Researcher: The target is a hemerythrin-like domain-containing protein from Sulfuricurvum: MATGLEWSEEYRLGISGIDAQHEHLFEIVGRIAALDALTSTKEELKAILGELNSYMSEHFRDEEIYMRRIGFPAYEYHRNLHHEIIEFVNQSITTSPTLAMIRTKLKFIIKKALIDHIVTEDMKYKLYAETLKDYVDECTVELD

The starting minibinder is: MRGFWREFGEFLDEASEDFYEIVEEELERDPDALEELEAYLEDFYRFAFRQFDLLKARARRGGPVDEERLRRLFERKKRELRRAVRSR

Predicted structure:
Amino acid sequence: MATGLEWSEEYRLGISGIDAQHEHLFEIVGRIAALDALTSTKEELKAILGELNSYMSEHFRDEEIYMRRIGFPAYEYHRNLHHEIIEFVNQSITTSPTLAMIRTKLKFIIKKALIDHIVTEDMKYKLYAETLKDYVDECTVELD
Amino acid sequence: MRGFWREFGEFLDEASEDFYEIVEEELERDPDALEELEAYLEDFYRFAFRQFDLLKARARRGGPVDEERLRRLFERKKRELRRAVRSR
């Protein structure tokens, strides 16, 4: 059943290190969605969330380095979004409902906080980077 | 910088608290209802994040958030779902 948490080639930015990290984030998220409400444990969920939190933090740091390198004008806004995402996801971890309720909540939170960020906000720095790439590509082509 | 995500998260937690309690009570009473109760939770979150999308769009245009209207919408949705859970 489609959860909206699956990797799609449409999400590929064309920045190989970042794309690989995005694909890995989707793999971690997929393991949360695959938890069984009756047979999986809260310990299993907590471990996956720890992995997600740690990997999101490292990934966001690498994205921020990239955005600074290319001079992305909205860098500060984007970095703040990263901070808010980490806080929002961590806030969701602190509740103590049943595994079924935690899993359902997290599916929607992760979709809105992380997946939609990758699809919409990360696309913006990719589009900006392409203006630079076109400049470099044009110079390379003109030189024959 | 504005913490739109934090503010919505706090609102969502507050707005959903008593609904969680009803679902938890019903699950304790009837553990076999897990899939049905999950569907009600999904419907609640689907509704909530539709409101999130609308609020985000309005905030981008600089419009004020009508918190009283939002609260009324959530209360109506919760009453609808609460009745459904209790009458199953």

Modeller: All structures and outcomes here come from computational prediction, not measurement.

Researcher: In binder helix 2, F52 rests against target K112. What does F52->H do?

Modeller: The mutant is predicted to bind worse. Histidine keeps no lasting target contact, probably because its smaller, polar ring covers the lysine's hydrocarbon stem less well.

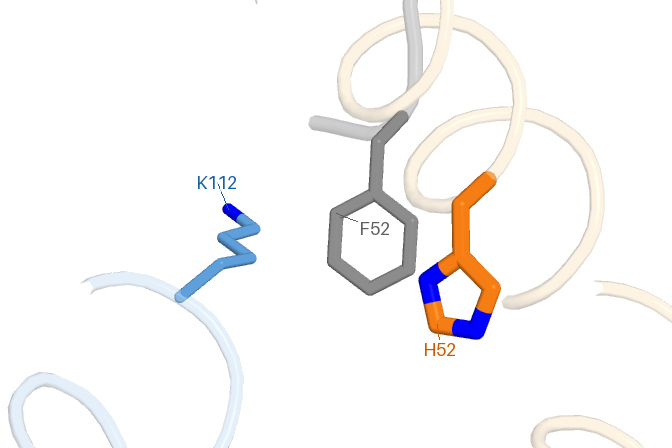
F52->H beside target K112, with the old side chain gray, the new one orange and target residues blue. The close-ups each come from a single predicted structure, whose polar contacts are dashed; the text follows the consensus of the predictions, so the two can differ.

Researcher: Binder E42 forms a salt bridge with target K107 and touches F108. What about E42->W?

Modeller: Predicted binding is far worse. Tryptophan touches both residues but cannot pair charges, and binder R6 also loses its bridge to target E87. Those losses may outweigh any added packing.

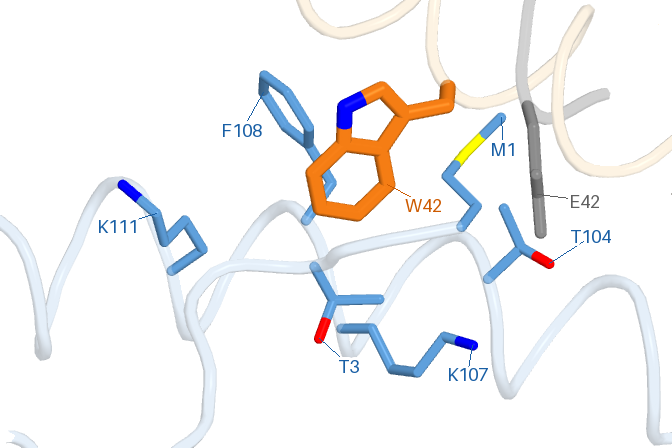
E42->W with target T104, K107, F108 and K111.

Researcher: Next door, binder L41 lies against target M101 and T104. How does L41->N fare?

Modeller: It is predicted to bind better and becomes the current lead. Asparagine touches the same residues while some contacts elsewhere disappear, so the contacts don't explain the gain.

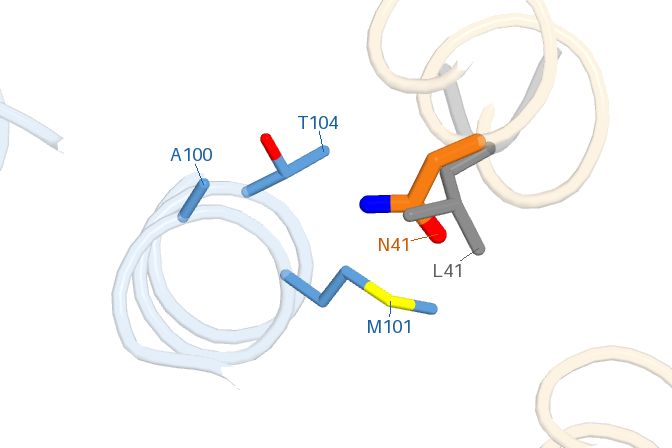
L41->N with target A100, M101 and T104.

Researcher: In this lead, helix 2's R60 makes a salt bridge with target E121. And R60->Y?

Modeller: Predicted binding is about the same, so R60 stays. Tyrosine hydrogen-bonds to E121, perhaps replacing one polar interaction with a comparable one.

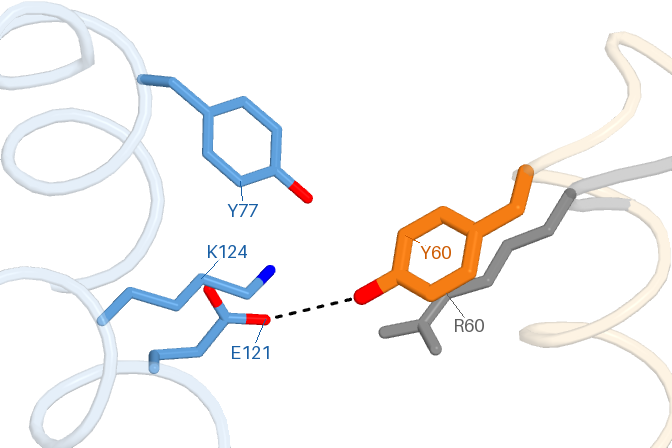
R60->Y with target Y77, E121 and K124.

Researcher: Binder E10 grazes target Q91, while binder F49 nestles among target F88, F108, I109 and K112. What if E10->W and F49->T come together?

Modeller: The pair is predicted to bind far worse, with no reliable placement of the binder. Removing a large ring from that hydrophobic patch is a plausible cause, though neither substitution is isolated.

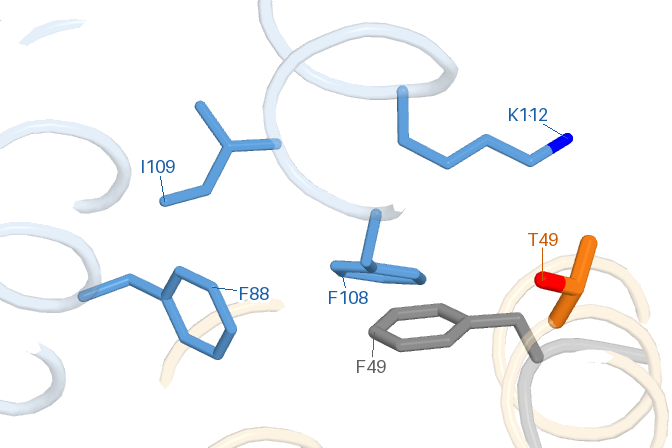
F49->T with target F88, F108, I109 and K112.

Researcher: R46, in binder helix 2, leans on target F108. What happens with R46->F?

Modeller: This mutant is predicted to bind worse. The new ring still meets F108, and the contacts offer no clear reason for the drop.

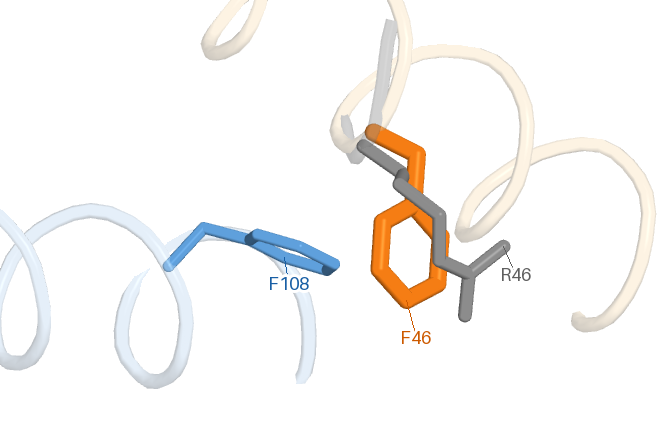
R46->F beside target F108.

Researcher: Binder E38 touches target A100 and M101, hydrogen-bonding to the M101 backbone and to T104. What about E38->P?

Modeller: Binding is predicted to be worse. Proline holds no stable target contact; the missing hydrogen bonds probably matter, and it may also strain helix 2.

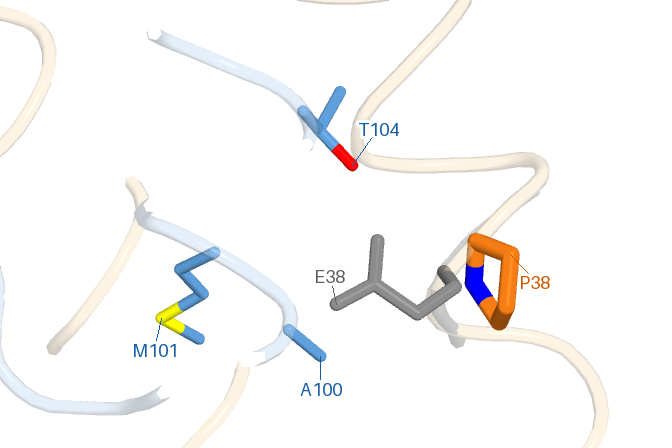
E38->P with target A100, M101 and T104.

Researcher: Binder loop residue G3 brushes target E84, and binder R46 contacts target F108. How do G3->A and R46->Y do together?

Modeller: The prediction is worse binding. Alanine has no consistent contact, tyrosine stays on F108, and binder E42 loses touch with that ring. This echoes the earlier aromatic at 46, but either substitution could be responsible.

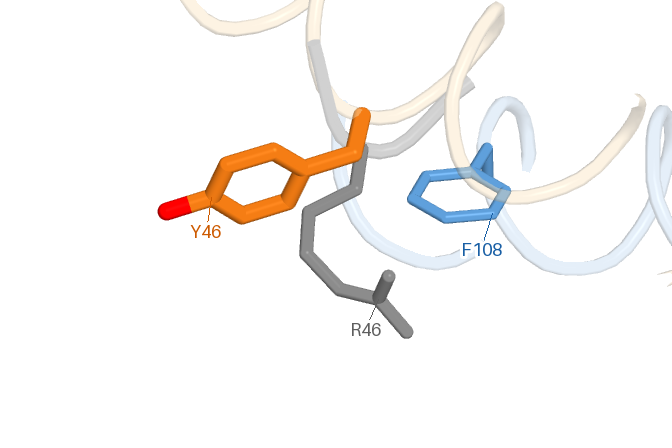
R46->Y beside target F108.

Researcher: In binder helix 1, W5 sits against target E84, F88, K112 and A113. What does W5->F give?

Modeller: A mutant predicted to bind better, which becomes the current lead, retaining N41. F5 trades target K112 for I85, keeps the other contacts and hydrogen-bonds to E84 through its backbone. The smaller ring seems to fit closer to this target helix.

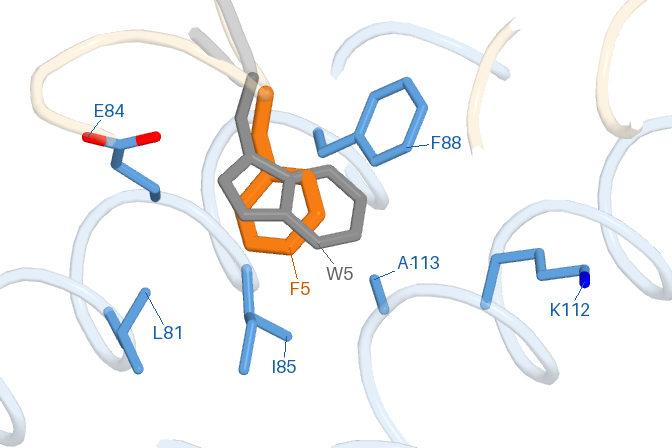
W5->F with target L81, E84, I85, F88, K112 and A113.

Researcher: Further along helix 1, V23 touches target M101. And V23->L?

Modeller: Predicted binding hardly moves, and V23 stays. Leucine also touches M101, so its extra carbon apparently adds little.

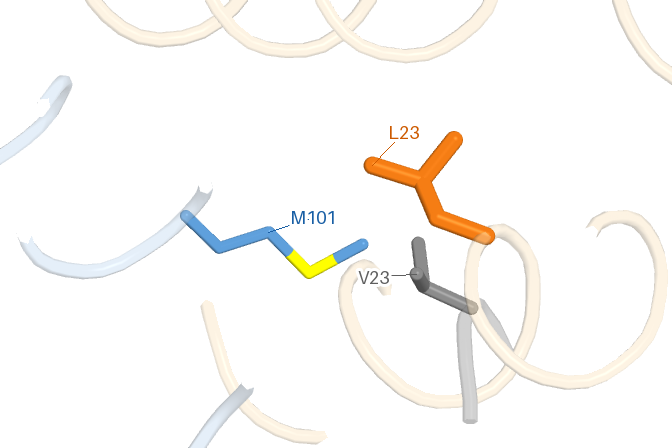
V23->L beside target M101.

Researcher: The backbone of binder F4 hydrogen-bonds to target E84. What follows from F4->R?

Modeller: It is predicted to bind worse. Arginine finds no steady partner, and binder F5 loses both its hydrogen bond to target E84 and its I85 contact. F4's side chain may help position the start of helix 1.

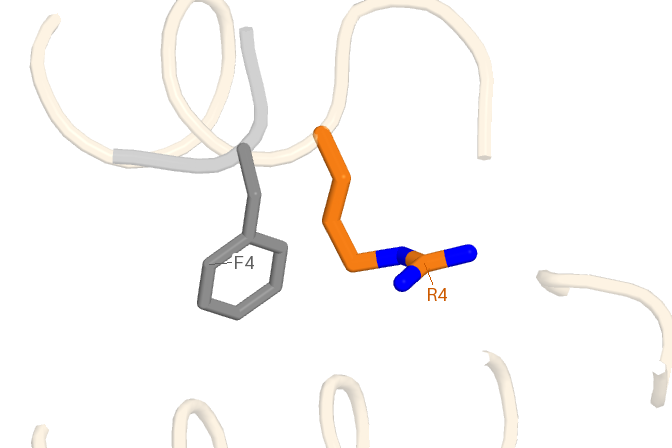
F4->R, with the old binder laid onto the new pose and no target residue near enough to draw.

Researcher: Binder E38 now touches target A100 and hydrogen-bonds to T104, while binder Y45 lies against target K105 and F108. What about E38->D with Y45->I?

Modeller: Predicted binding becomes far worse. The binder shifts, D38 has no lasting contact, and I45 meets target T104 instead. Shorter reach at 38, the missing ring at 45, or both could explain it.

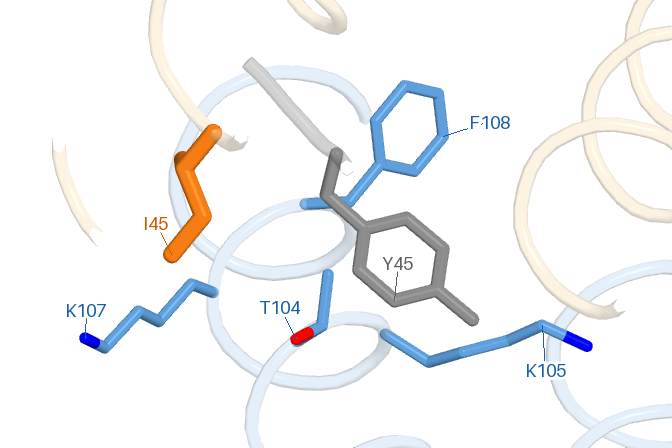
Y45->I with target T104, K105, K107 and F108.

Researcher: What if that tyrosine on target K105 and F108 changes alone, as Y45->K?

Modeller: The mutant is predicted to bind far worse, and its position on the target is uncertain. Lysine removes the ring and would put positive charge near target K105 and K107, both plausible costs.

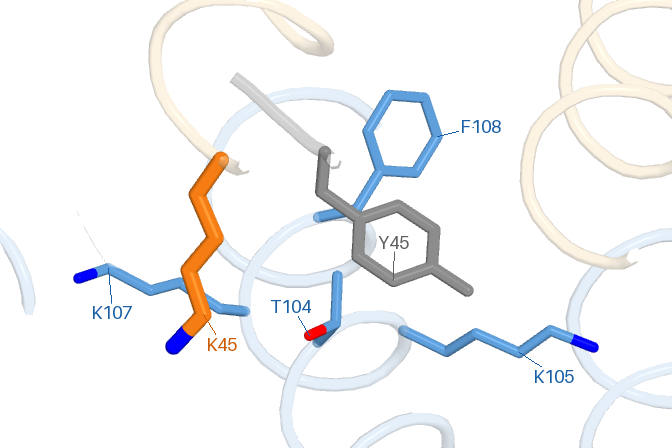
Y45->K with target T104, K105, K107 and F108.

Researcher: Back in helix 1, E10 only skims target Q91. How does E10->Y fare?

Modeller: It is predicted to bind about as well, so the current lead stands. Tyrosine settles against Q91, but that contact seems to be worth little.

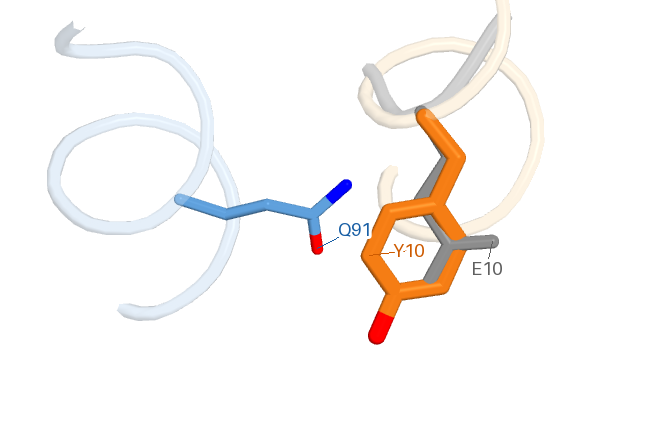
E10->Y beside target Q91.

Researcher: Helix 2's D53 forms a salt bridge with target K112. What does D53->F do?

Modeller: Far worse binding is predicted, with no dependable pose. Phenylalanine cannot pair with the lysine's charge, which suggests the bridge helps anchor this helix.

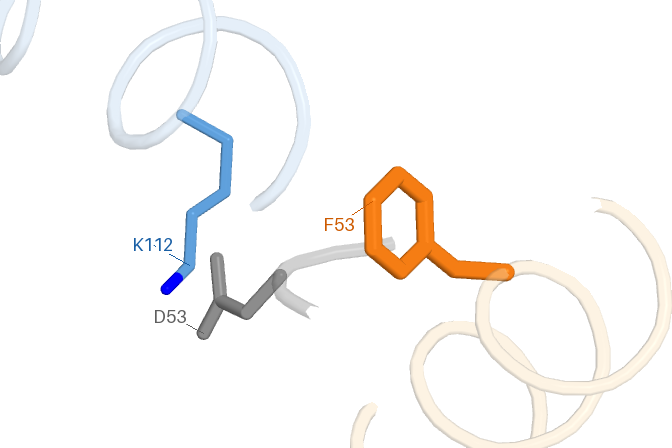
D53->F beside target K112, with the mutant laid onto the earlier design's pose.

Researcher: Binder R6 now has only glancing contact with target E84, E87 and Q91. And R6->Y?

Modeller: Predicted binding is essentially unchanged, and R6 remains. Tyrosine rests on Q91, where a ring again appears to offer little.

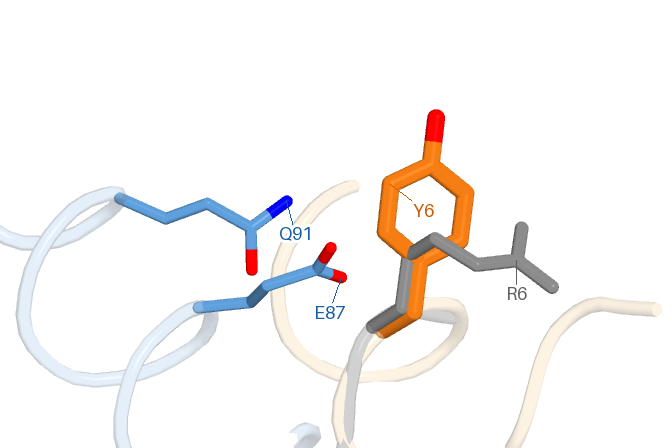
R6->Y with target E87 and Q91.

Researcher: Returning to binder Y45, against target K105 and F108, what about Y45->D?

Modeller: It is predicted to bind far worse. In a shifted pose, aspartate touches and hydrogen-bonds to target T104 and forms a salt bridge with K107. With branched, positive and negative replacements all in poorer mutants, the lost aromatic packing is the likeliest shared cause.

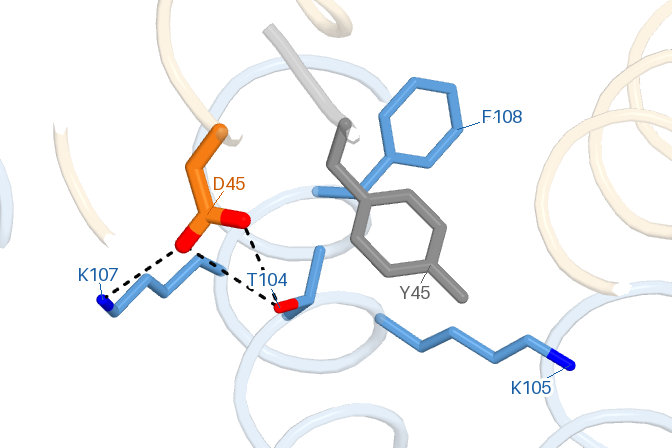
Y45->D with target T104, K105, K107 and F108.

Researcher: Helix 1's Y20 touches target T95, S96, P97 and M101, hydrogen-bonding to S96. Helix 2's L34 grazes target A37, L38 and A100. What do Y20->L and L34->E do?

Modeller: This mutant is predicted to bind better and becomes the current lead. L20 only brushes target T95 and P97, while E34 rests against T98 in the same loop. Glutamate may suit that polar spot, but the contacts don't clearly explain the gain, and neither substitution can take sole credit.

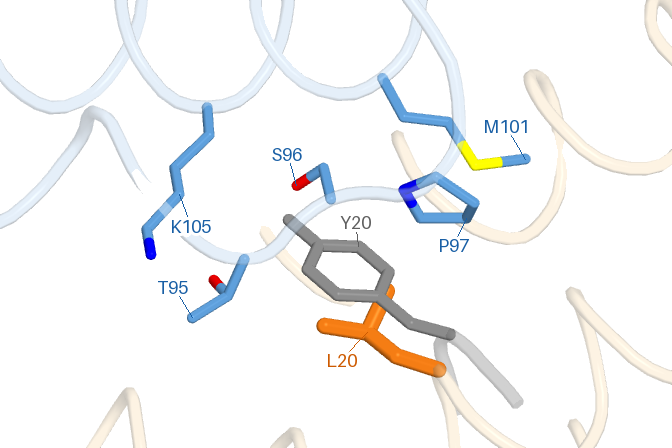
Y20->L with target T95, S96, P97, M101 and K105.

Researcher: Which design is best overall?

Modeller: That one, carrying W5->F, Y20->L, L34->E and L41->N. It is predicted to bind far better than the start, with a confidently modelled interface: MRGFFREFGEFLDEASEDFLEIVEEELERDPDAEEELEAYNEDFYRFAFRQFDLLKARARRGGPVDEERLRRLFERKKRELRRAVRSR

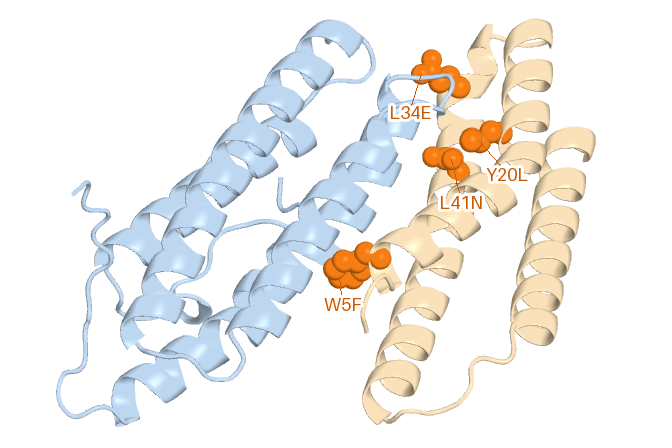
The final complex, with the target pale blue, the binder pale orange and side chains that differ from the start as orange spheres.

Researcher: What does this target want from a binder?

Modeller: The predictions favor aromatic rings on the hydrophobic face around target F88 and F108: phenylalanine over tryptophan at binder position 5, tyrosine at 45, and probably phenylalanine at 49. They also favor keeping binder F4 at the start of helix 1 and F52 against target K112.

Around those rings they favor acidic side chains, with binder D53 pairing with target K112, E38 hydrogen-bonding to target T104, and E42 nearby. Asparagine beats leucine at binder position 41, arginine is preferred at 46, and L20 with E34 is favored as a pair.

Binder positions 6, 10, 23 and 60 accept the substitutions tried without benefit. What the predictions disfavor is removing the central rings, replacing the interface acids with bulky aromatics, or putting proline at 38.